# A nanobody against Cas2 from Methylothermaceae

The surface this nanobody covers on Cas2, a CRISPR-associated endoribonuclease, runs along one face of a helix, through an acidic loop and onto a neighbouring strand. Every structure and binding outcome described here is a computer prediction, and none has been measured.

Target sequence: MSLHQKRPHLVCYDIADPGRLGRVHRYLKKTGLALQYSVFLLHVNARQLEKIHAALERVIDPVEDDIRIYPLPLQPQWESFGQPMWPETFVPQTLPLPPESGMVE

Starting nanobody: QVQLVESGGGLVQAGGSLRLSCAASGLIFSIQTMGWFRQAPGKEREFVAAISGSGITRYADSVKGRFTISRDNSKNTQYLQMNSLKPEDTAVYYCAAGFLGLLTGVGAYDYWGQGTQVTVSS

Here is the predicted structure of the unmutated complex.
Amino acid sequence: MSLHQKRPHLVCYDIADPGRLGRVHRYLKKTGLALQYSVFLLHVNARQLEKIHAALERVIDPVEDDIRIYPLPLQPQWESFGQPMWPETFVPQTLPLPPESGMVE
Amino acid sequence: QVQLVESGGGLVQAGGSLRLSCAASGLIFSIQTMGWFRQAPGKEREFVAAISGSGITRYADSVKGRFTISRDNSKNTQYLQMNSLKPEDTAVYYCAAGFLGLLTGVGAYDYWGQGTQVTVSS
């Protein structure tokens, strides 16, 4: 339960503006694994989450947009149906830190 | 796990003030959007105020100018300062937590406290 230990997190978002949607999507693609267009898997600790939060906050409109994050068990159970978008092992043991604070724009 | 515990409710005369507190544990407080909702008997739970991790605020129209939301990240606590209270403010007040955004729907918030009663008498 250490705040320094990386663990998987599910990030889901609903962004009203197509431009902001694309910016959020591009940022998260550099940070984690896309499970669906607006659903990402991140393997991060608390410090990394704070950086990701700050980056996303600079992009979203807080009145119109919603971003959720849910911590997962260290070894989550999952299944997929249809064509997977990623390798069968979907929880990387280590994800890179975000490349920089804020979105790449 | 995540716990949100409200305090500071009570009985107050119209025109008076109360300050609600909500202490949070089991989450990274600095990155949570924190909110307050209220529910009067026979009514739906309604949005009162929210504050982002960075301090951006949003208020329901019915409370603007009278209520102030704030947070102290060092104490993992948010506050609702309620001034110029009216009998219409009588309700159970709930602390809520989400991640990012200041949406006003109950569905935007993942964690909830047990509520604290506020009663405003005339």
């Amino acid at each position: 339960m250490s705040l320094h230990q990386k663990r998987p997190h599910l990030v889901c978002y609903d962004i009203a503006d197509p431009g902001r949607l694309g910016r959020v999507h591009r940022y998260l693609k550099k940070t984690g694994l896309a499970l669906q267009y607006s659903v990402f898997l991140l393997h991060v600790n608390a410090r990394q989450l704070e950086k990701i939060h700050a980056a996303l906050e600079r992009v979203i409109d807080p009145v119109e947009d919603d971003i959720r994050i849910y911590p997962l068990p260290l070894q989550p159970q999952w299944e997929s149906f249809g064509q997977p978008m990623w390798p069968e092992t979907f929880v990387p043991q280590t994800l890179p830190l975000p490349p920089e604070s804020g979105m790449v724009e | 796990q995540v716990q949100l515990v409200e305090s500071g409710g009570g009985l107050v005369q119209a025109g008076g003030s109360l300050r609600l507190s909500c202490a949070a544990s089991g989450l990274i407080f600095s990155i949570q959007t924190m909110g307050w909702f209220r529910q009067a008997p026979g009514k739906e739970r309604e949005f009162v105020a929210a504050i982002s991790g960075s301090g951006i605020t949003r208020y329901a129209d019915s409370v603007k100018g009278r209520f102030t939301i704030s947070r102290d990240n060092s104490k993992n606590t948010q506050y609702l300062q309620m001034n110029s209270l009216k009998p219409e403010d009588t309700a159970v007040y709930y602390c809520a937590a989400g991640f990012l955004g200041l949406l006003t729907g109950v569905g935007a918030y993942d964690y909830w406290g047990q509520g604290t009663q506020v009663t405003v008498s005339s």

Residues are numbered sequentially along each chain, without an antibody numbering scheme. Each mutant is built from and compared with the template, meaning the best design so far, and every replacement is in the binder.

At the start, the binder's CDR1 lies on the target helix near Glu50 and His53, while CDR2 reaches the target's Glu57 and Val63. CDR3 spans the helix, the loop around Pro62 and the strand from Asp66 to Tyr70.

## The acidic loop and the start of the strand

Will the target be bound less tightly after Q32Y, L103R and A108S? No, the prediction is tighter binding, and this mutant becomes the template. The binder's Leu103 lay against the target's Glu64, Asp65 and Asp66, a greasy side chain among acids. Arg103 keeps that packing and adds salt bridges to the target's Asp14 and Asp66. The binder's Ser108 hydrogen bonds to Asp66, which alanine only grazed, and its Tyr32 brushes the target's Ile69, where glutamine had no steady partner. A better match to the acidic patch is a plausible reason, though the three replacements share the credit.

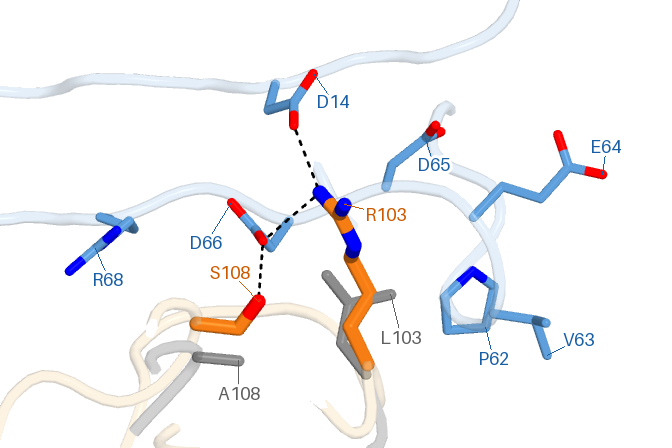
L103R and A108S near the target's Asp14, Glu64, Asp65, Asp66 and Arg68, with old side chains in gray, new ones in orange and target residues in blue. In every panel, a dashed line is a polar contact in that particular model; the discussion ignores those that don't recur across predictions.

Which binds the target more strongly, the G98K mutant or the template? The mutant is predicted to be stronger, and Lys98 is carried forward. Glycine at this CDR3 position made no lasting contact, whereas lysine forms a salt bridge with the target's Asp66. Nearby, the binder's Phe99 stops packing on the target's Ile67 and Arg68, and its Leu100 loses a backbone hydrogen bond to Ile67. The new charge pair apparently outweighs those losses.

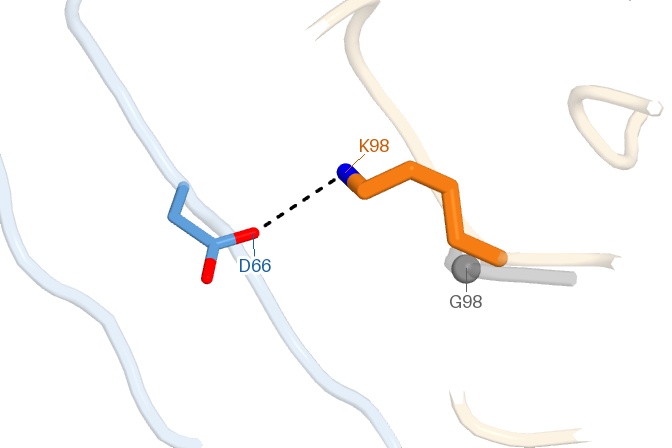
G98K beside the target's Asp66.

Had the template carried G101I, would it hold the target more firmly? No, far less firmly by prediction, so glycine stays. The binder's Gly101 only skims the target's Ile60 and Pro62, and with isoleucine there the complex cannot be reliably modelled. A branched side chain may lack room, or CDR3 may need a backbone shape that comes easily only to glycine.

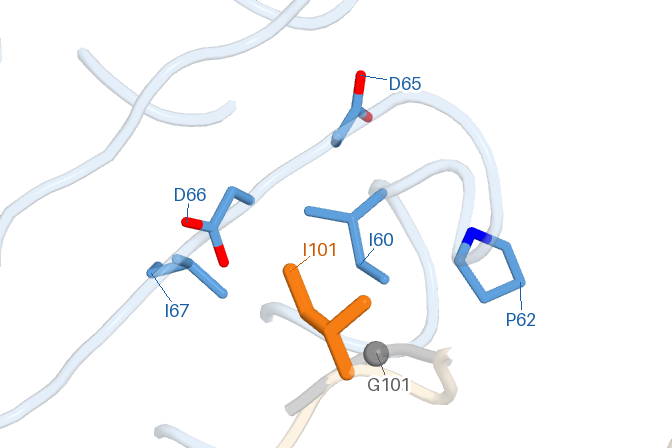
G101I among the target's Ile60, Pro62, Asp65, Asp66 and Ile67.

## Across the helix, loop and strand

Assume I31T, R58H and D110E are introduced together. Is binding predicted to drop? Yes, steeply, and the template is unchanged. In CDR1, Thr31 keeps isoleucine's contacts with the target's Glu50 and His53. In CDR2, His58 gives up arginine's packing on the target's Val63. In CDR3, Asp110 had a salt bridge to the target's Arg68 and both packed against and hydrogen bonded to Tyr70, but the longer Glu110 makes only a hydrogen bond to the target backbone at Ile69. Keeping a charge need not keep its partner, although this mutant cannot show which replacement costs most.

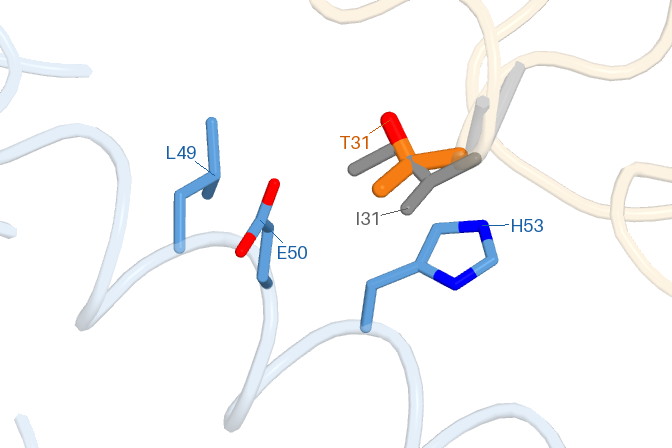
I31T against the target's Leu49, Glu50 and His53.

Might a mutant with L100V, T104I and G105D be expected to bind more poorly? No, it is expected to bind better, and it takes over as the template. The binder's Val100 keeps leucine's packing on the target's His53, Glu57, Ile60 and Ile67 but no longer reaches Leu56. Binder positions 104 and 105 have no steady target contact before or after. The binder's Phe99 regains the target's Ile67, while its Leu102 stops packing on Pro62 and its Arg103 loses the salt bridge to Asp14. These contacts do not readily explain the gain.

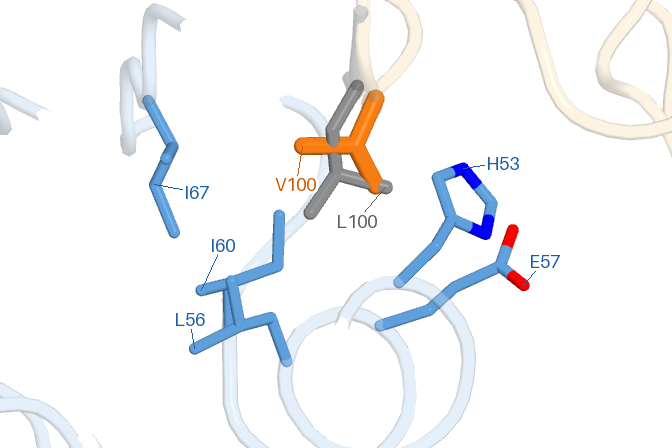
L100V with the target's His53, Leu56, Glu57, Ile60 and Ile67.

Would a mutant carrying G101S, R103S and G107S outcompete the template? No, it is predicted to lose, and it is set aside. Unlike glycine, the binder's Ser101 packs on the target's Pro62 and hydrogen bonds to Asp66 and the Asp65 backbone. However, the binder's Arg103 had hydrogen bonds to the target backbone at Pro62 and Glu64 and rested on Asp66, and Ser103 keeps none of this. Ser107 loses glycine's backbone hydrogen bond to the target's Arg68, and the binder's Ile31 and Phe99 lose theirs to His53. The new bonds, including some from CDR1 and CDR2 to the helix, seem not to repay the losses.

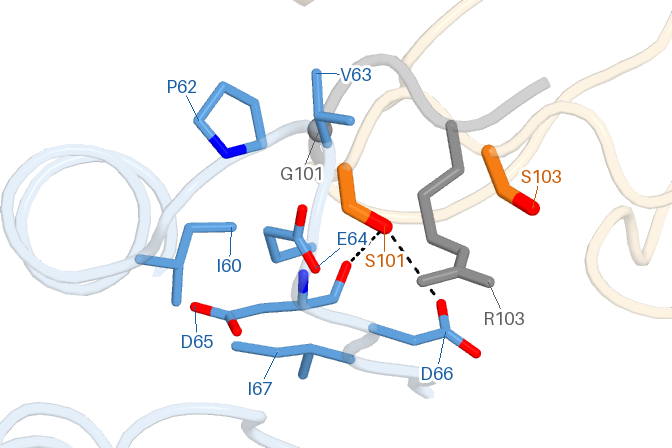
G101S and R103S along the target's Ile60 and Pro62 through Ile67.

Will the target be held less tightly after R103Y alone? Yes, much less tightly in the prediction, so arginine remains. The binder's Tyr103 packs along the target from Val63 to Asp66, but the hydrogen bonds to the Pro62 and Glu64 backbone disappear, along with the positive charge. Charge and hydrogen bonding probably matter more on this acidic loop than the area covered.

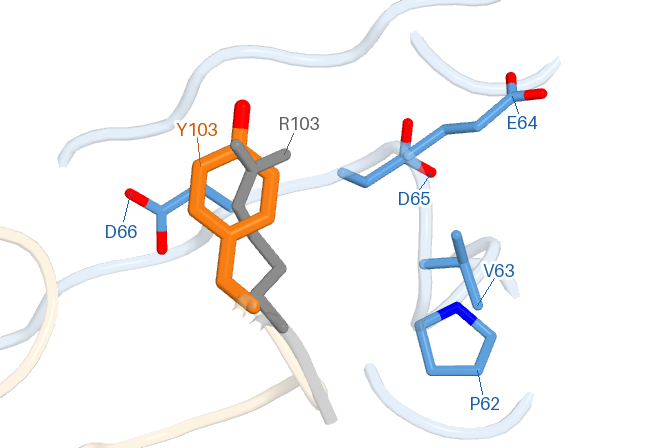
R103Y beside the target's Pro62, Val63, Glu64, Asp65 and Asp66.

## Where CDR1 and CDR3 meet the target

Ranked side by side, which binds more strongly, the template or a mutant with I31R, V100P and Y111I? The template, by a wide predicted margin, and it is retained. Its Ile31 sits on the target's Glu50 and His53, its Val100 lies between helix and strand, and its Tyr111 lightly touches Ile69 and Pro71. The mutant gives no dependable structure of the complex. Arginine could crowd the helix and proline could distort CDR3, but neither is tested separately.

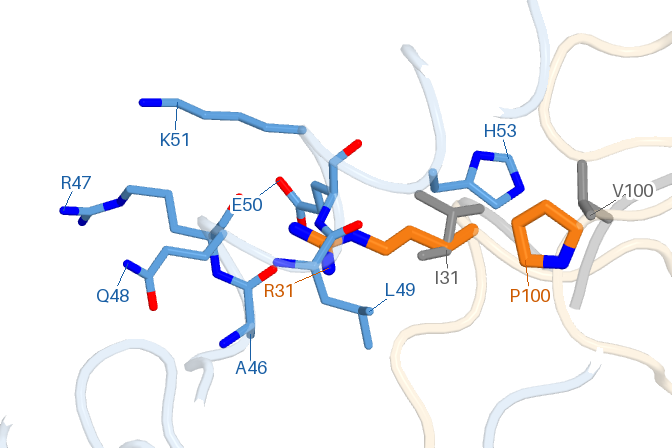
V100P and I31R, with the mutant laid onto the template's pose, near the target helix from Ala46 to Lys51 and at His53.

With Y32E in place, would the binder grip the target more firmly? No, its predicted grip is weaker, and tyrosine is kept. The binder's Tyr32 just reaches the target's Ile69, whereas Glu32 has no steady partner. The lost contact is slight, so bringing another negative charge toward a largely acidic surface may also contribute.

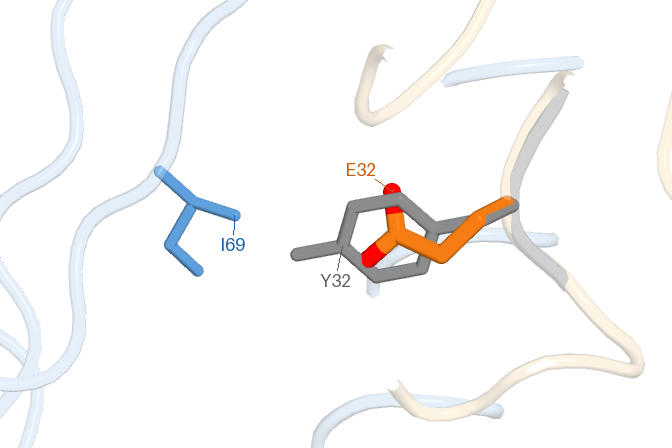
Y32E near the target's Ile69.

Suppose I28F, S30T and G101Y are introduced. Is binding predicted to fall? Yes, a long way, and the template stands. Its Ile28 packs on the target's Met1, Ala46, Leu49 and Glu50, its Ser30 grazes Glu50, and its Gly101 lies close to Ile60 and Pro62. No credible bound arrangement emerges for the mutant. Bulk at binder position 101 is a suspect, given G101I, but the CDR1 replacements may add to the problem.

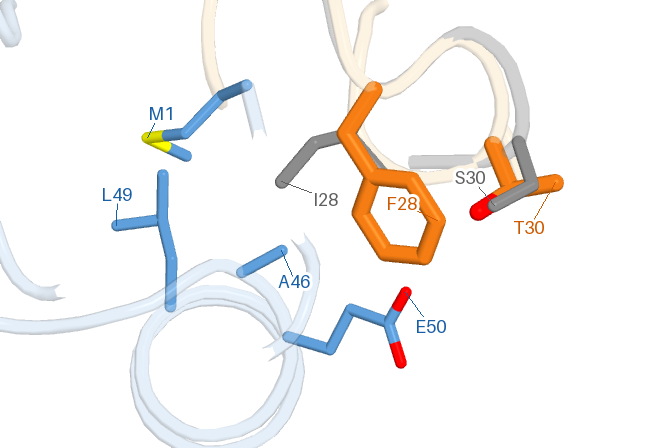
I28F and S30T, with the mutant laid onto the template's pose, near the target's Met1, Ala46, Leu49 and Glu50.

Might the S108E mutant be expected to bind more poorly? Yes, poorer binding is expected, so serine stays. In the current template, Ser108 makes only glancing contact with the target's Asp66 and Arg68. Glu108 presses against Asp66 and puts like charges side by side. Repulsion is the likely cost, and added contacts from the binder's Leu102 and Arg103 to the target loop do not make up for it.

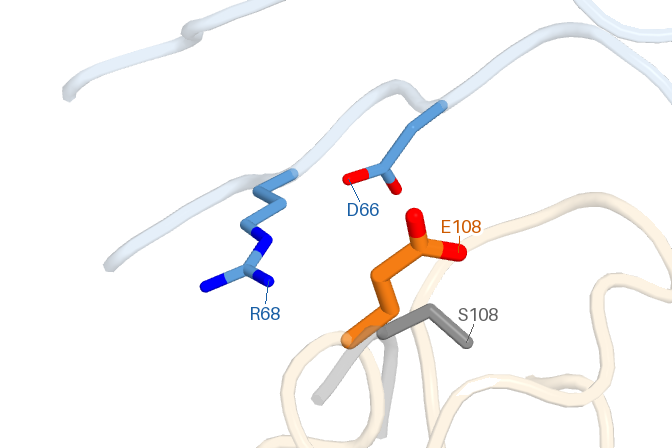
S108E with the target's Asp66 and Arg68.

Would a mutant with I31Y, F99L and R103F beat the template for the target? No, it is predicted to lose heavily and goes no further. The template's Phe99 bridges the target's Leu49 and His53 on the helix and Ile67 and Ile69 on the strand. The mutant shrinks that side chain, enlarges the binder's residue 31 against the helix and removes the arginine from the acidic loop. Its placement on the target is too uncertain to read contacts from, and the blame cannot be divided.

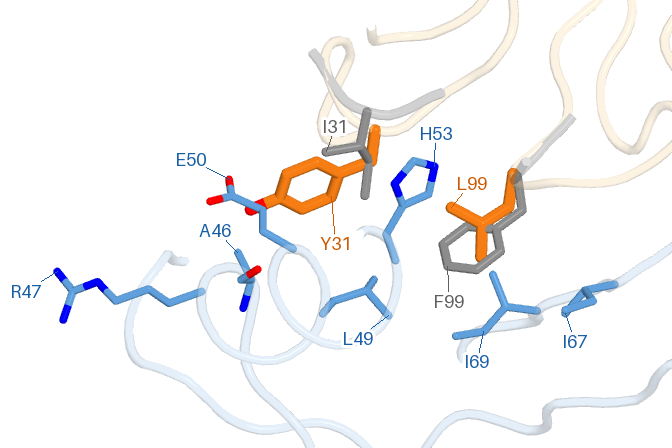
F99L and I31Y, with the mutant laid onto the template's pose, near the target's Leu49, Glu50, His53, Ile67 and Ile69.

Will binding be less tight after G107D? No, it is predicted to be about equally tight, and the template keeps glycine. The binder's residue 107 hydrogen bonds to the target's Arg68 through its backbone, which aspartate does just as glycine did. The acidic side chain forms no salt bridge and seems to add little.

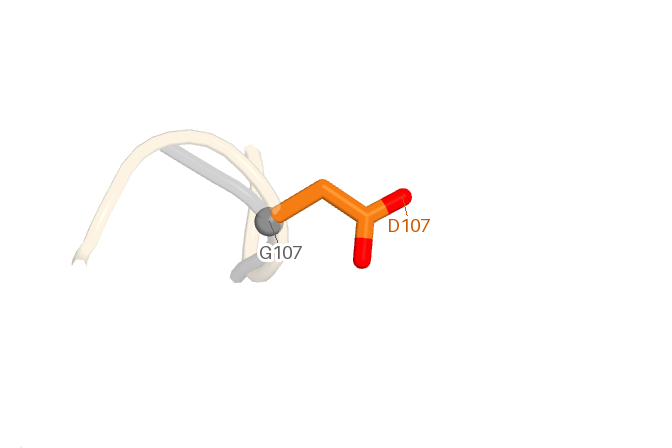
G107D, with no target residue close enough to be drawn.

## The cleft between helix and strand, and its borders

Which is the stronger binder, a mutant with R58M, F99V and R103S or the template? The template is computed to be far stronger and remains in use. Its Arg58 rests on the target's Val63, its Phe99 fills the cleft and its Arg103 holds the loop backbone. With all three replaced, the modelled complex is unreliable. Valine is probably too short to span the cleft, but the loss of either arginine could matter too.

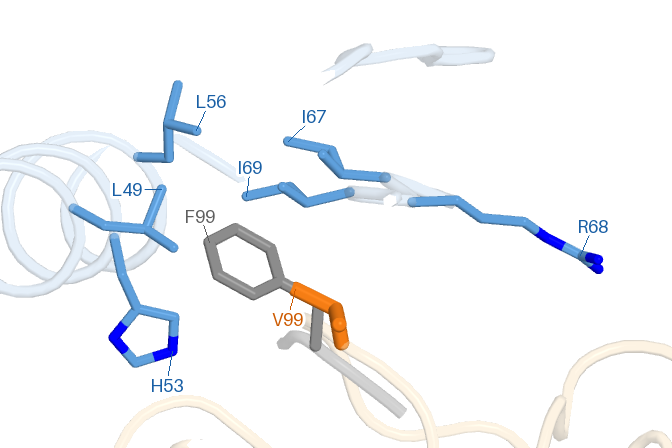
F99V among the target's Leu49, His53, Leu56, Ile67, Arg68 and Ile69.

Had the template carried just F99Y, would it hold on more firmly? No, the predicted hold is far weaker, and phenylalanine stays. The binder's Tyr99 still packs on the target's Leu49 and Ile69, but it leaves His53 and Ile67, loses its backbone hydrogen bond to His53, and instead touches Pro71 and hydrogen bonds to His9. The added hydroxyl seems to suit the mostly nonpolar cleft poorly, drawing the ring toward a polar partner. New hydrogen bonds from the binder's Ser52 and Ser54 to the target's Glu57 do not rescue it.

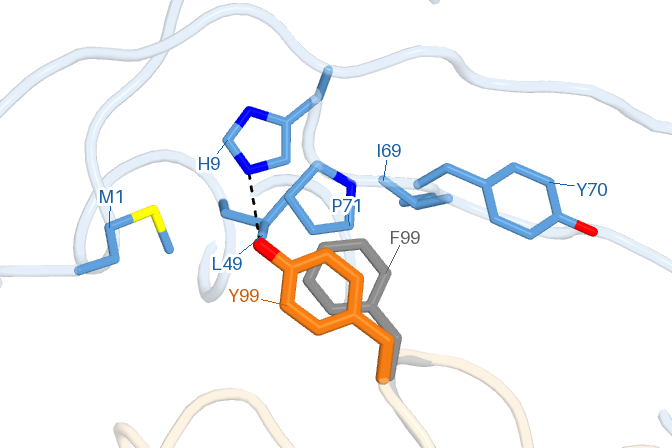
F99Y, with the old binder laid onto the new pose, near the target's His9, Leu49, Ile69 and Pro71.

Assume R58Y, F99M and G107Q are introduced. Is binding predicted to drop? Yes, sharply, and the mutant is discarded. Of phenylalanine's partners, the binder's Met99 keeps only the target's Ile69. Its Tyr58 loses the target's Val63, its Gln107 loses the bond to Arg68, and its Val100 shifts from Glu57 and Ile60 toward Ile69. A flexible methionine may fill the cleft less well than a flat ring, though the other replacements cloud that reading.

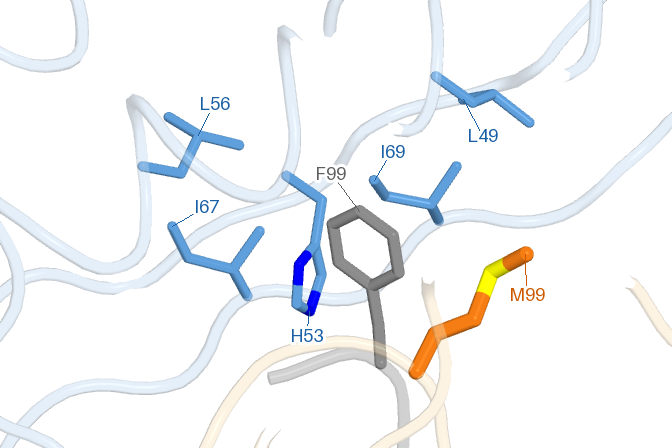
F99M among the target's Leu49, His53, Leu56, Ile67 and Ile69.

Should the S108N mutant be expected to bind more poorly? Yes, much poorer binding is expected, so the template is unaltered. The binder's Asn108 still grazes the target's Arg68 but no longer Asp66. Elsewhere, the binder's Phe99 loses its backbone hydrogen bond to the target's His53, and its Ser54 gains a hydrogen bond to Glu57. These modest changes hardly account for so large a drop, although, as with glutamate, a larger side chain may unsettle CDR3.

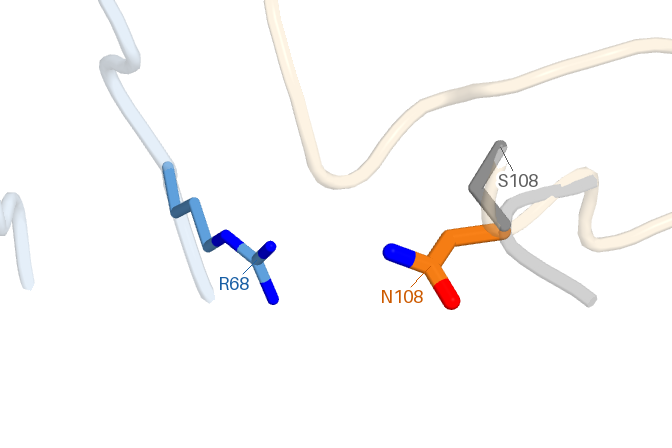
S108N, with the old binder laid onto the new pose, beside the target's Arg68.

## Along the helix

Would the S52R mutant outcompete the template? No, it is predicted to lose, and serine is retained. In CDR2, Ser52 is only just in touch with the target's Glu57, while Arg52 forms a salt bridge with it and packs on both Glu57 and Pro62. The contacts look better and so leave the result unexplained. Confining a long, charged side chain here may cost more than the bridge returns.

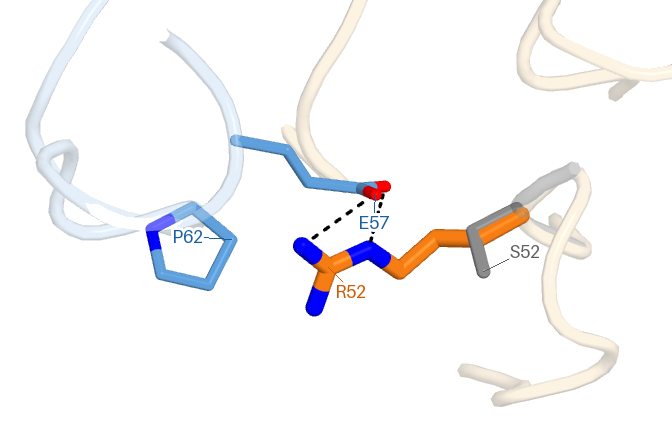
S52R with the target's Glu57 and Pro62.

Will the target be bound less tightly after I28V? No, predicted binding is about the same, and isoleucine stays. The binder's Val28 keeps the target's Glu50 but lets go of Met1, Ala46 and Leu49. The binder's Ile31 picks up Leu49, which may offset the loss at this edge of the interface.

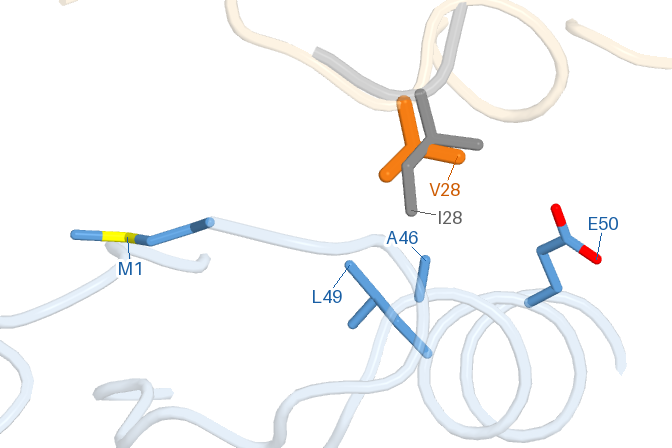
I28V near the target's Met1, Ala46, Leu49 and Glu50.

## The whole interface

The best design overall carries Q32Y, G98K, L100V, L103R, T104I, G105D and A108S. It is predicted to bind far better than the starting nanobody, and its interface is modelled with confidence.

Best design: QVQLVESGGGLVQAGGSLRLSCAASGLIFSIYTMGWFRQAPGKEREFVAAISGSGITRYADSVKGRFTISRDNSKNTQYLQMNSLKPEDTAVYYCAAKFVGLRIDVGSYDYWGQGTQVTVSS

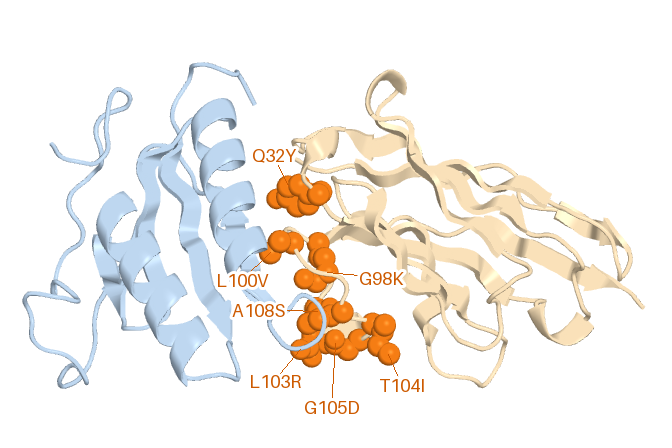
The whole complex, with the target in pale blue, the binder in pale orange and the side chains that differ from the start as orange spheres.

In the cleft formed by the target's Leu49, His53, Ile67 and Ile69, the predictions favor phenylalanine at binder position 99, next to a compact nonpolar residue such as Val100. Even tyrosine at 99 fares badly. On the helix, the binder's Ile31 packs against Glu50 and His53, while position 28 accepts isoleucine or valine.

Around the target's acidic loop and Asp66, the predictions favor positive charge, with the binder's Lys98 forming a salt bridge and its Arg103 holding the loop backbone. On the strand, they support keeping the binder's Asp110 against the target's Arg68 and Tyr70, and the backbone bond to Arg68 from position 107, where glycine or aspartate serves. The binder's Arg58, resting on the target's Val63, also looks worth keeping, though neither it nor Asp110 is tested alone.

The predictions argue against bulk at binder position 101, an aromatic ring at 103, glutamate at 32, and glutamate or asparagine in place of Ser108. They also disfavor arginine at 52 despite its salt bridge, so a positive charge appears to help only where it fits.